# Minibinder variants against a Campylobacter DUF7674 domain-containing protein

The target is a DUF7674 domain-containing protein from Campylobacter.

Target sequence: MCLIKTDLGKYEEYIYFFIEKNRAYFSAYQEQIFPFDMEYIPSLLWLLASFAETTIKIFDDLDEKTRNEIFDFVEKGAASEDEYIGTAFCTGFVETIVNIAKEDEYKIVSKYFRNETQEYAAAWMKFGE

Starting binder: GLSLIMVFALIFDILEEVTEEYPSLLKSWSALASMGLDGYYKITKSEDKAKDLEKFMNKFAEAVKEVNPEAAEEVKEKLDYLLKKFKQ

Computed backbone of the complex, before any changes:
Amino acid sequence: MCLIKTDLGKYEEYIYFFIEKNRAYFSAYQEQIFPFDMEYIPSLLWLLASFAETTIKIFDDLDEKTRNEIFDFVEKGAASEDEYIGTAFCTGFVETIVNIAKEDEYKIVSKYFRNETQEYAAAWMKFGE
Amino acid sequence: GLSLIMVFALIFDILEEVTEEYPSLLKSWSALASMGLDGYYKITKSEDKAKDLEKFMNKFAEAVKEVNPEAAEEVKEKLDYLLKKFKQ
């Protein structure tokens, strides 16, 4: 627990949300900071991309309550009036799922998108593919 | 040398830092970020990662230049450094 009380930077609330949901998010976070000897915290966008990959990987292990909490949080971030935060969630989290999820994974995970995140995902699929 | 993961984490830091210095990049922020993510996932599958990373970095710097030529010079200098460290 205390191992995670390092200074996470100005976006710490978004990082803490994920690492507290499941050990896999904490492991993904550690993998991103380990190469820098924990002296450097990557951008929010890059971390959210890593958390999106993790979400796909562990989705079957997440219960319904946790899935809804995660996607409600992601929806709130995607709808943020702060352009950096909104982009980090839309491009970092949502676009990553669209780009890397296999067809069967996407069918399951995409059911949890909300209004903003569903609109972004649908637009990206039509534009990029 | 730097791993591919470290390079791209730092590319997104460079984008954020340079955008703070040159706010005109905000209008293209999501497009540039998407280009970065697309580049990462394509290069992870590449047979010659160093070659494709260099091609990506040139393309990325040109995209920045189309928005703000002054920002592009700083971005290119920083990307050249990362490429050098990746090849070590």

Every structure and binding outcome here comes from prediction, and nothing has been measured.

## Round 1: S to R at position 30

Changing S to R at position 30, in the binder's second helix, is predicted to strengthen binding greatly. The serine only grazes target T87 and T91. Arginine reaches far enough to form a salt bridge with target E83, hydrogen bonds to T87, and rests against T87 and C90. Elsewhere, binder E16 gains a hydrogen bond to target Y11. The likely benefit is that polar groups the serine leaves unused now have a partner. This variant becomes the incumbent, the design to beat.

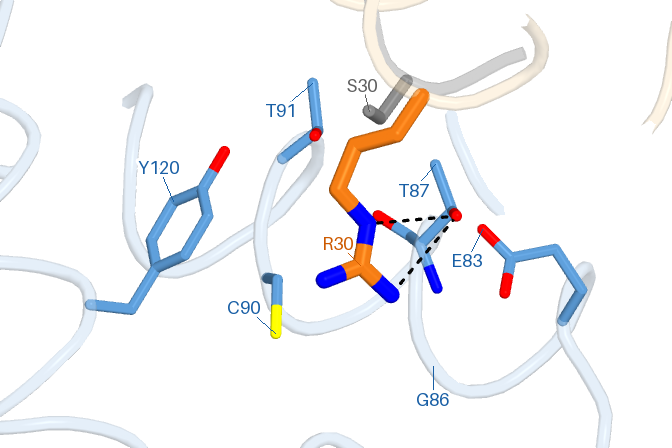
S to R at position 30, with the old side chain in gray, the new one in orange, and target residues including E83, T87 and C90 in blue. These views use one predicted model apiece and draw its polar contacts as dashes; the description keeps to bonds found in a majority of the models.

## Round 2: I to E at position 5 and T to K at position 44

Together, I to E at position 5 and T to K at position 44 raise predicted affinity. In the first helix, binder I5 makes only glancing contact with target Q32 and W46, whereas E5 settles against W46. In the second, binder T44 has no consistent partner, and K44 just reaches target E53. Better packing and a loose charge attraction could each contribute, but neither change is tested alone. Both are carried forward.

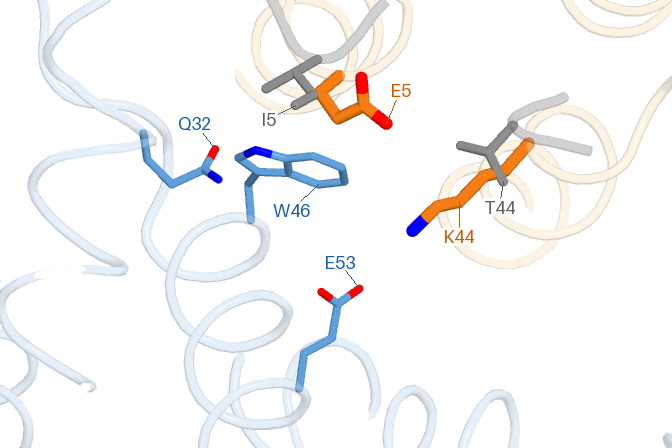
I to E at position 5 and T to K at position 44, with target Q32, W46 and E53.

## Round 3: F to T at position 12

With F to T at position 12, the design is predicted to bind far worse than the incumbent. Binder F12, in the first helix, lies against target L45 and W46. Threonine keeps L45 and hydrogen bonds to target S43, but loses W46. Binder W29 also gains a hydrogen bond to target T87. The new polar contacts apparently cannot make up for poorer coverage of a hydrophobic patch, and F12 stays.

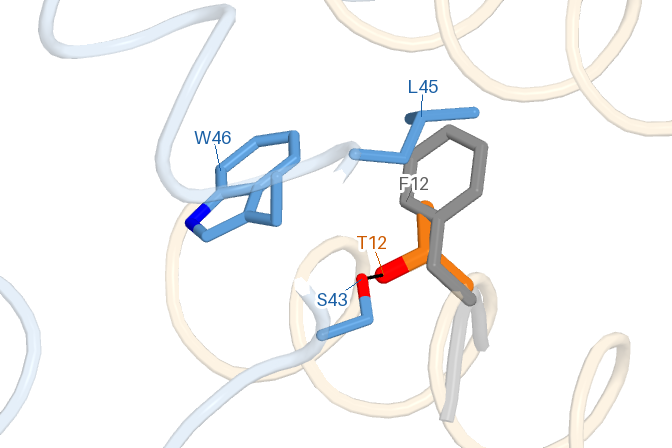
F to T at position 12, beside target S43, L45 and W46.

## Round 4: D to N at position 13

Swapping D to N at position 13 is predicted to be neutral. In the incumbent, this first-helix aspartate leans on target Y40. Asparagine, whose amide can both donate and accept hydrogen bonds, bonds to target Y40 and the backbone of I41 and S43, while fitting against Y40, P42 and S43. The contacts do not explain why this richer network brings no gain. The incumbent keeps D13.

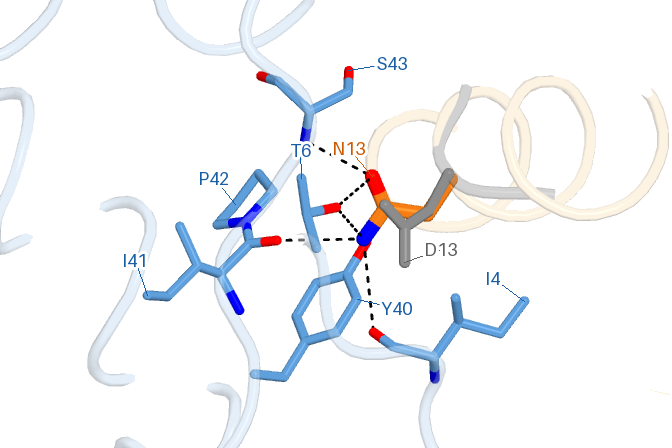
D to N at position 13, with target residues including Y40, I41, P42 and S43.

## Round 5: E to Y at position 16

The predicted effect of E to Y at position 16 is negative. From the first helix, the glutamate forms a salt bridge with target K10 and a hydrogen bond with Y11, and it touches Y84. Tyrosine trades the polar interactions for packing against target S43, L45 and Y84. A carboxylate beside the target's lysine seems to be worth more than the added ring surface, and binder E16 is retained.

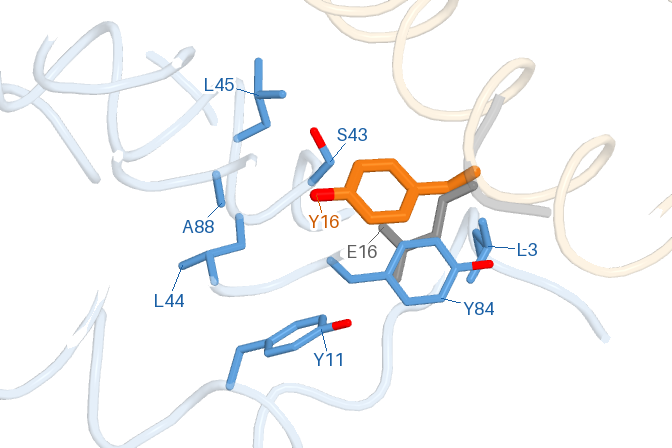
E to Y at position 16, among target residues including Y11, S43, L45 and Y84.

## Round 6: F to W at position 8

Predicted affinity is about the same after F to W at position 8. Either ring, projecting from the first helix, sits against target W46. The larger indole finds no additional partner, which suggests that phenylalanine already covers the useful surface. The change is not kept.

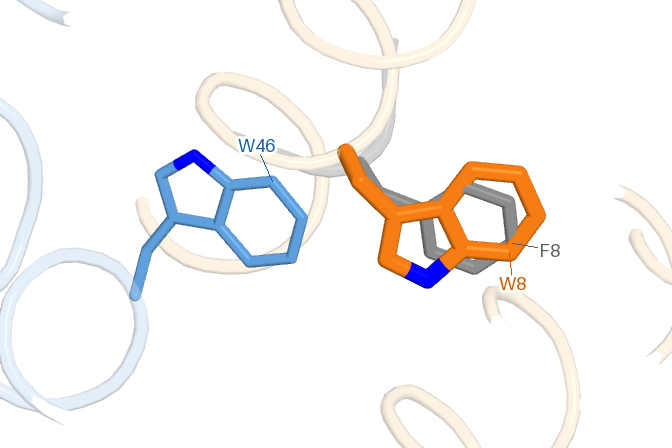
F to W at position 8, next to target W46.

## Round 7: D to S at position 13 and R to D at position 30

Combining D to S at position 13 with R to D at position 30 is predicted to be deleterious. Binder S13 hydrogen bonds to target Y40, where D13 packs against it. Binder D30 still touches target T87 and bonds to T91, but loses arginine's E83 salt bridge, T87 hydrogen bond and C90 contact. Binder E5 also comes away from target W46.

Placing a carboxylate near target E83 is a plausible cost, although the loss cannot be assigned to either change alone. Neither is adopted.

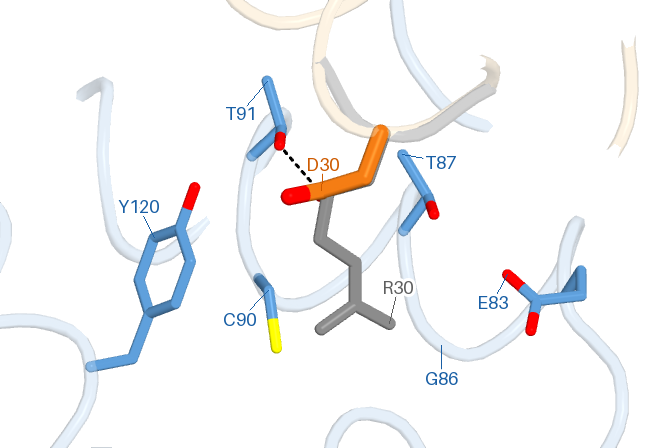
R to D at position 30, with target residues including E83, T87, C90 and T91.

## Round 8: R to Y at position 30

Going from R to Y at position 30 is predicted to weaken binding sharply. Tyrosine rests on target T87 without hydrogen bonding to it, and arginine's contacts with target E83 and C90 disappear. Binder W29 loses its contact with E83 too. Bulk alone appears to be a poor substitute for well-placed polar groups here, so the incumbent stands.

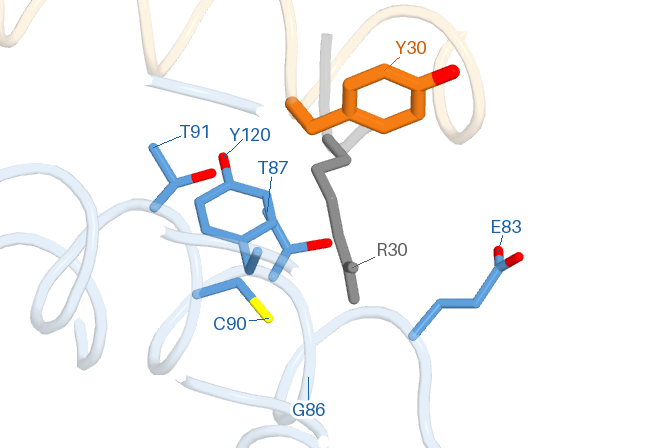
R to Y at position 30, near target E83, T87, C90 and T91.

## Round 9: F to R at position 12

Predicted affinity is much lower with F to R at position 12. The variant cannot be placed reliably on the target, so there are no trustworthy new contacts to compare with phenylalanine's packing on target L45 and W46. A reasonable inference is that this nonpolar patch cannot repay the cost of stripping water from a charged group. Binder F12 remains.

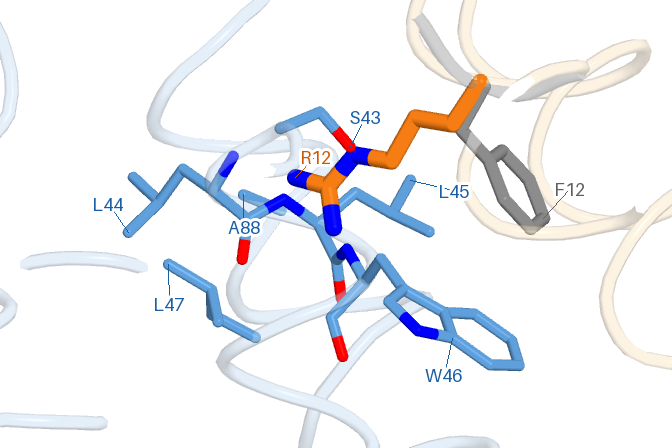
F to R at position 12, overlaid on the incumbent's pose, with target residues including S43, L45 and W46.

## Round 10: Y to D at position 40

The change from Y to D at position 40 is predicted to be strongly deleterious. The binder's Y40, distinct from the target's Y40, sits in the second helix and lies against target W46. The modelled binding arrangement of the variant is too uncertain to say what aspartate touches. A short, charged side chain is probably ill suited to replace a ring beside tryptophan. The incumbent is unchanged.

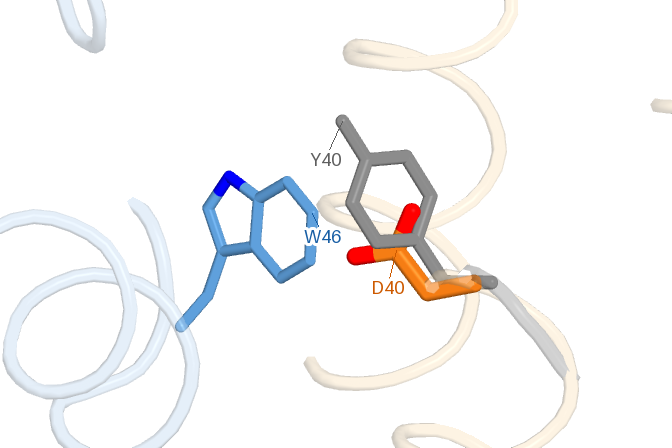
Y to D at binder position 40, superimposed on the incumbent's pose beside target W46.

## Round 11: M to I at position 6

With M to I at position 6, the design is predicted to bind about as well as the incumbent. Methionine and isoleucine both nestle against target P35 and F36 from near the start of the first helix. This patch seems to accept either a flexible or a branched hydrophobic side chain. Binder M6 is kept.

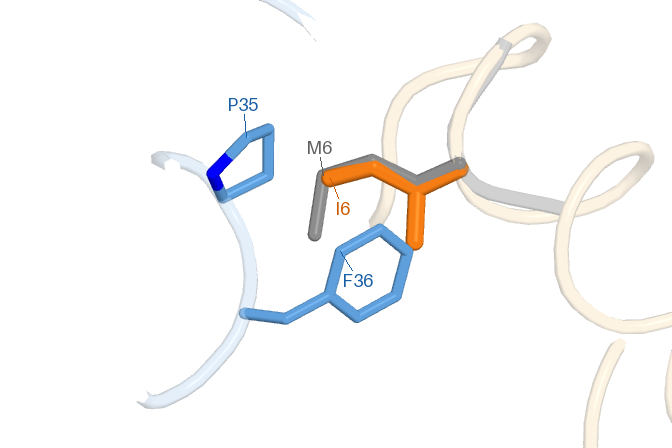
M to I at position 6, alongside target P35 and F36.

## Round 12: F to G at position 8 and Y to V at position 41

Pairing F to G at position 8 with Y to V at position 41 is predicted to weaken binding. Glycine retains only a trace of binder F8's contact with target W46. In the second helix, binder Y41 hydrogen bonds to target E53 and lies against E53, T96 and I100, while valine has no lasting contact. Binder E5 also loses target W46, and binder A9 loses target F36.

Both changes remove packing surface, and glycine may also loosen the helix, but their shares of the loss cannot be separated. Both are dropped.

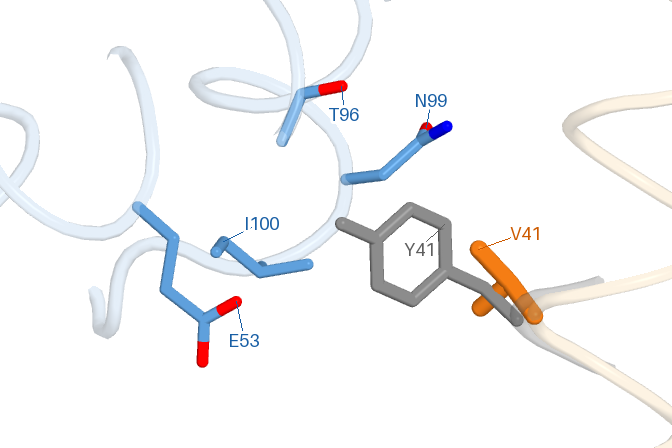
Y to V at position 41, with target E53, T96, N99 and I100.

## Round 13: W to Y at position 29

The predicted effect of W to Y at position 29 is positive. From the second helix, tryptophan contacts target E83, Y84 and T87, and tyrosine keeps only Y84 and T87. The smaller ring may fit more comfortably next to binder R30, though the contacts themselves do not account for the gain. Binder Y29 joins the incumbent.

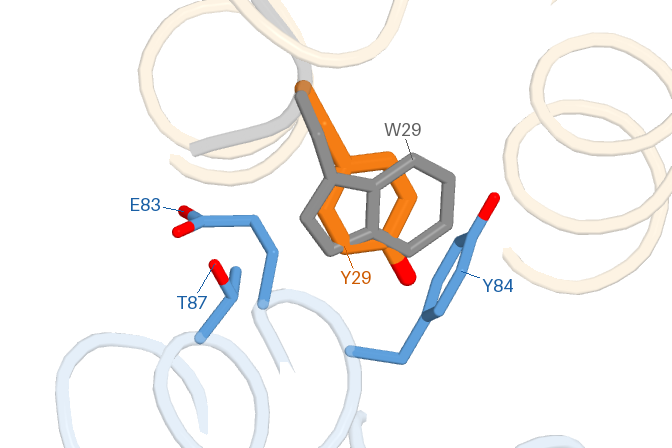
W to Y at position 29, beside target E83, Y84 and T87.

## Round 14: R to V at position 30

A design carrying R to V at position 30 is predicted to bind much worse. Valine touches target T87, but its side chain can form neither arginine's hydrogen bond there nor the salt bridge to target E83. Binder E16 also loses its salt bridge with target K10. New contacts appear elsewhere, with binder L10 against target L3, binder K78 against target M1, and binder T19 hydrogen bonded to target Y84, but they evidently do not compensate. Arginine stays.

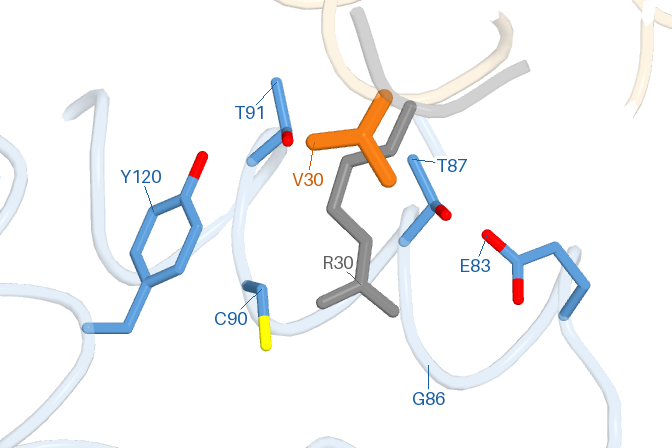
R to V at position 30, with target residues including E83, T87 and C90.

## Round 15: Y to D at position 40

Tried again, now on the incumbent carrying Y29, Y to D at position 40 has a large negative predicted effect. Aspartate scarcely reaches target W46, on which the tyrosine rests. The salt bridges from binder E16 and R30 to target K10 and E83, respectively, are lost, as is the hydrogen bond from binder Y41 to target E53. Such scattered losses suggest that this ring helps seat the whole binder. The tyrosine is retained.

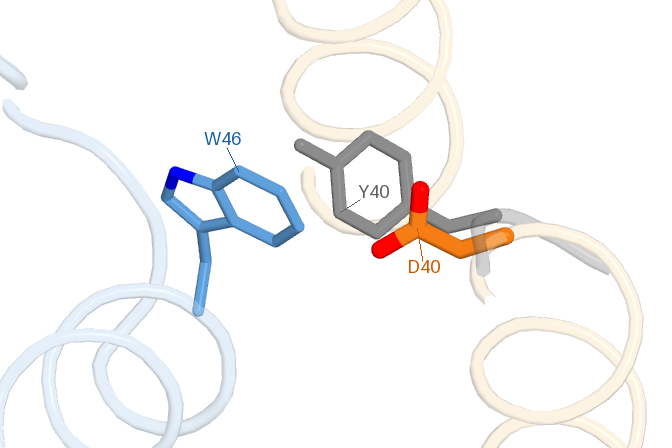
Y to D at binder position 40, next to target W46.

## Round 16: F to L at position 12

Changing F to L at position 12 leaves predicted affinity essentially level. Leucine covers target L45 and W46, as phenylalanine does. Binder L37 meanwhile gains target W46 and A49 and loses E95. Read alongside the threonine and arginine variants, this suggests that position 12 needs a sizeable hydrophobic side chain, which need not be aromatic. The incumbent keeps F12.

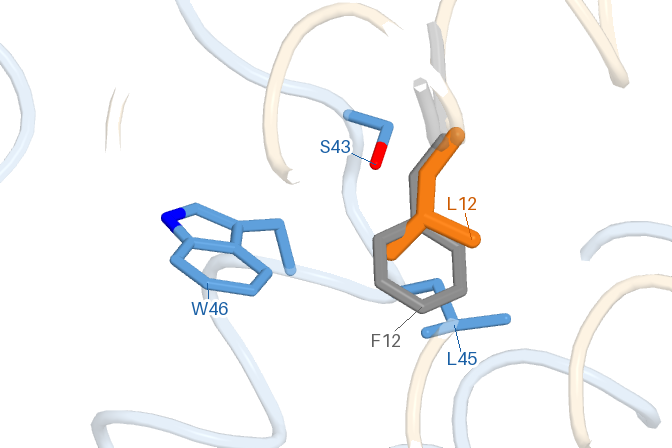
F to L at position 12, with target S43, L45 and W46.

## Round 17: Y to R at position 41

Little predicted difference follows from Y to R at position 41. Tyrosine's hydrogen bond to target E53 and its packing on T96 and I100 give way to arginine lying against target N99, with no salt bridge to E53. Binder A33 gains target L45, and binder L37 exchanges target E95 for W46. These contacts may offset the losses, or tyrosine's may contribute little. Binder Y41 stays.

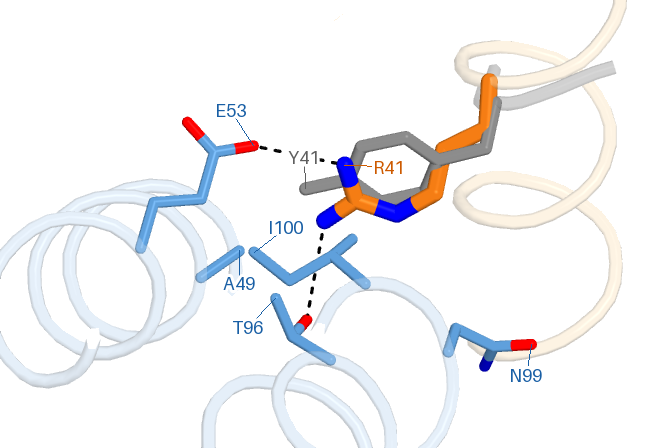
Y to R at position 41, among target A49, E53, T96, N99 and I100.

## Round 18: R to N at position 30

Switching R to N at position 30 is predicted to be neutral. Asparagine gives up the salt bridge to target E83 and the C90 contact, yet packs against T87 and hydrogen bonds to both T87 and T91. Binder Y29 gains contact with target E83 and binder S34 bonds to target T91, while binder D13 loses its hydrogen bond to target Y40.

The salt bridge therefore looks replaceable. Arginine and asparagine share a hydrogen bond to target T87 that serine, aspartate, tyrosine and valine all lack, making it the likelier key feature. The incumbent retains R30.

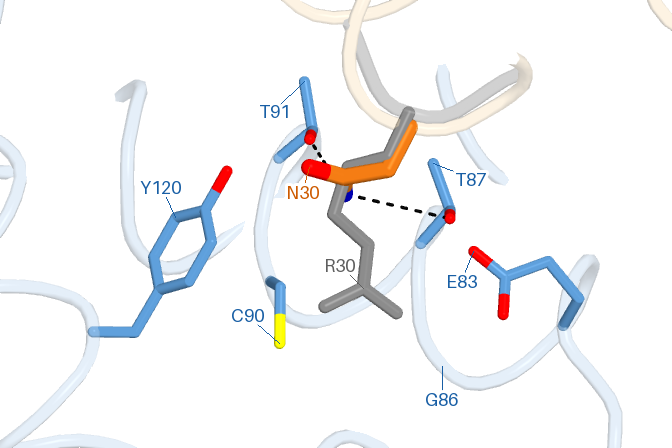
R to N at position 30, near target E83, T87, C90 and T91.

## The resulting design

The best design overall is the incumbent from round 13, which is predicted to bind far better than the start. It carries I to E at position 5, W to Y at position 29, S to R at position 30 and T to K at position 44.

Final binder: GLSLEMVFALIFDILEEVTEEYPSLLKSYRALASMGLDGYYKIKKSEDKAKDLEKFMNKFAEAVKEVNPEAAEEVKEKLDYLLKKFKQ

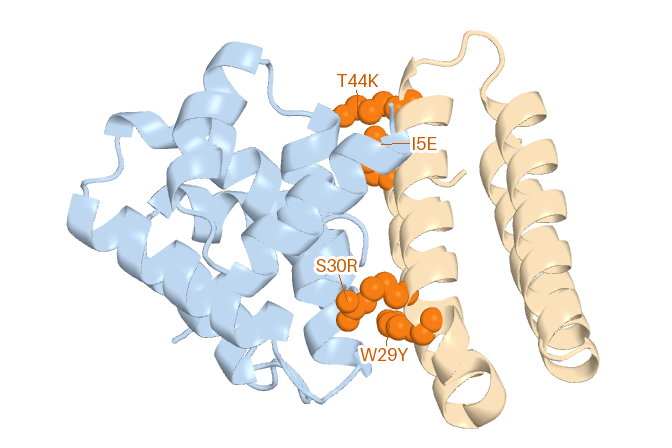
The whole final complex, with the target in pale blue, the binder in pale orange, and side chains that differ from the start as orange spheres.

## What this target wants from a binder

The predictions favor hydrophobic coverage of target L45 and W46. That means F or L at binder position 12 and Y at position 40, with either F or W serving at position 8. Against target P35 and F36, M and I do about equally well at binder position 6.

Around this core, they favor specific polar partners. Binder position 30 does best with R or N, which hydrogen bond to target T87, and position 16 prefers E to Y beside target K10 and Y11. At binder position 29, Y is preferred to W against target Y84 and T87. Binder E5 and K44 are supported only as a pair, while position 13 accepts D or N and position 41 accepts Y or R.

The changes to avoid most, by predicted affinity, put small polar or charged side chains at binder positions 12 and 40, or leave position 30 merely resting on target T87 without a hydrogen bond.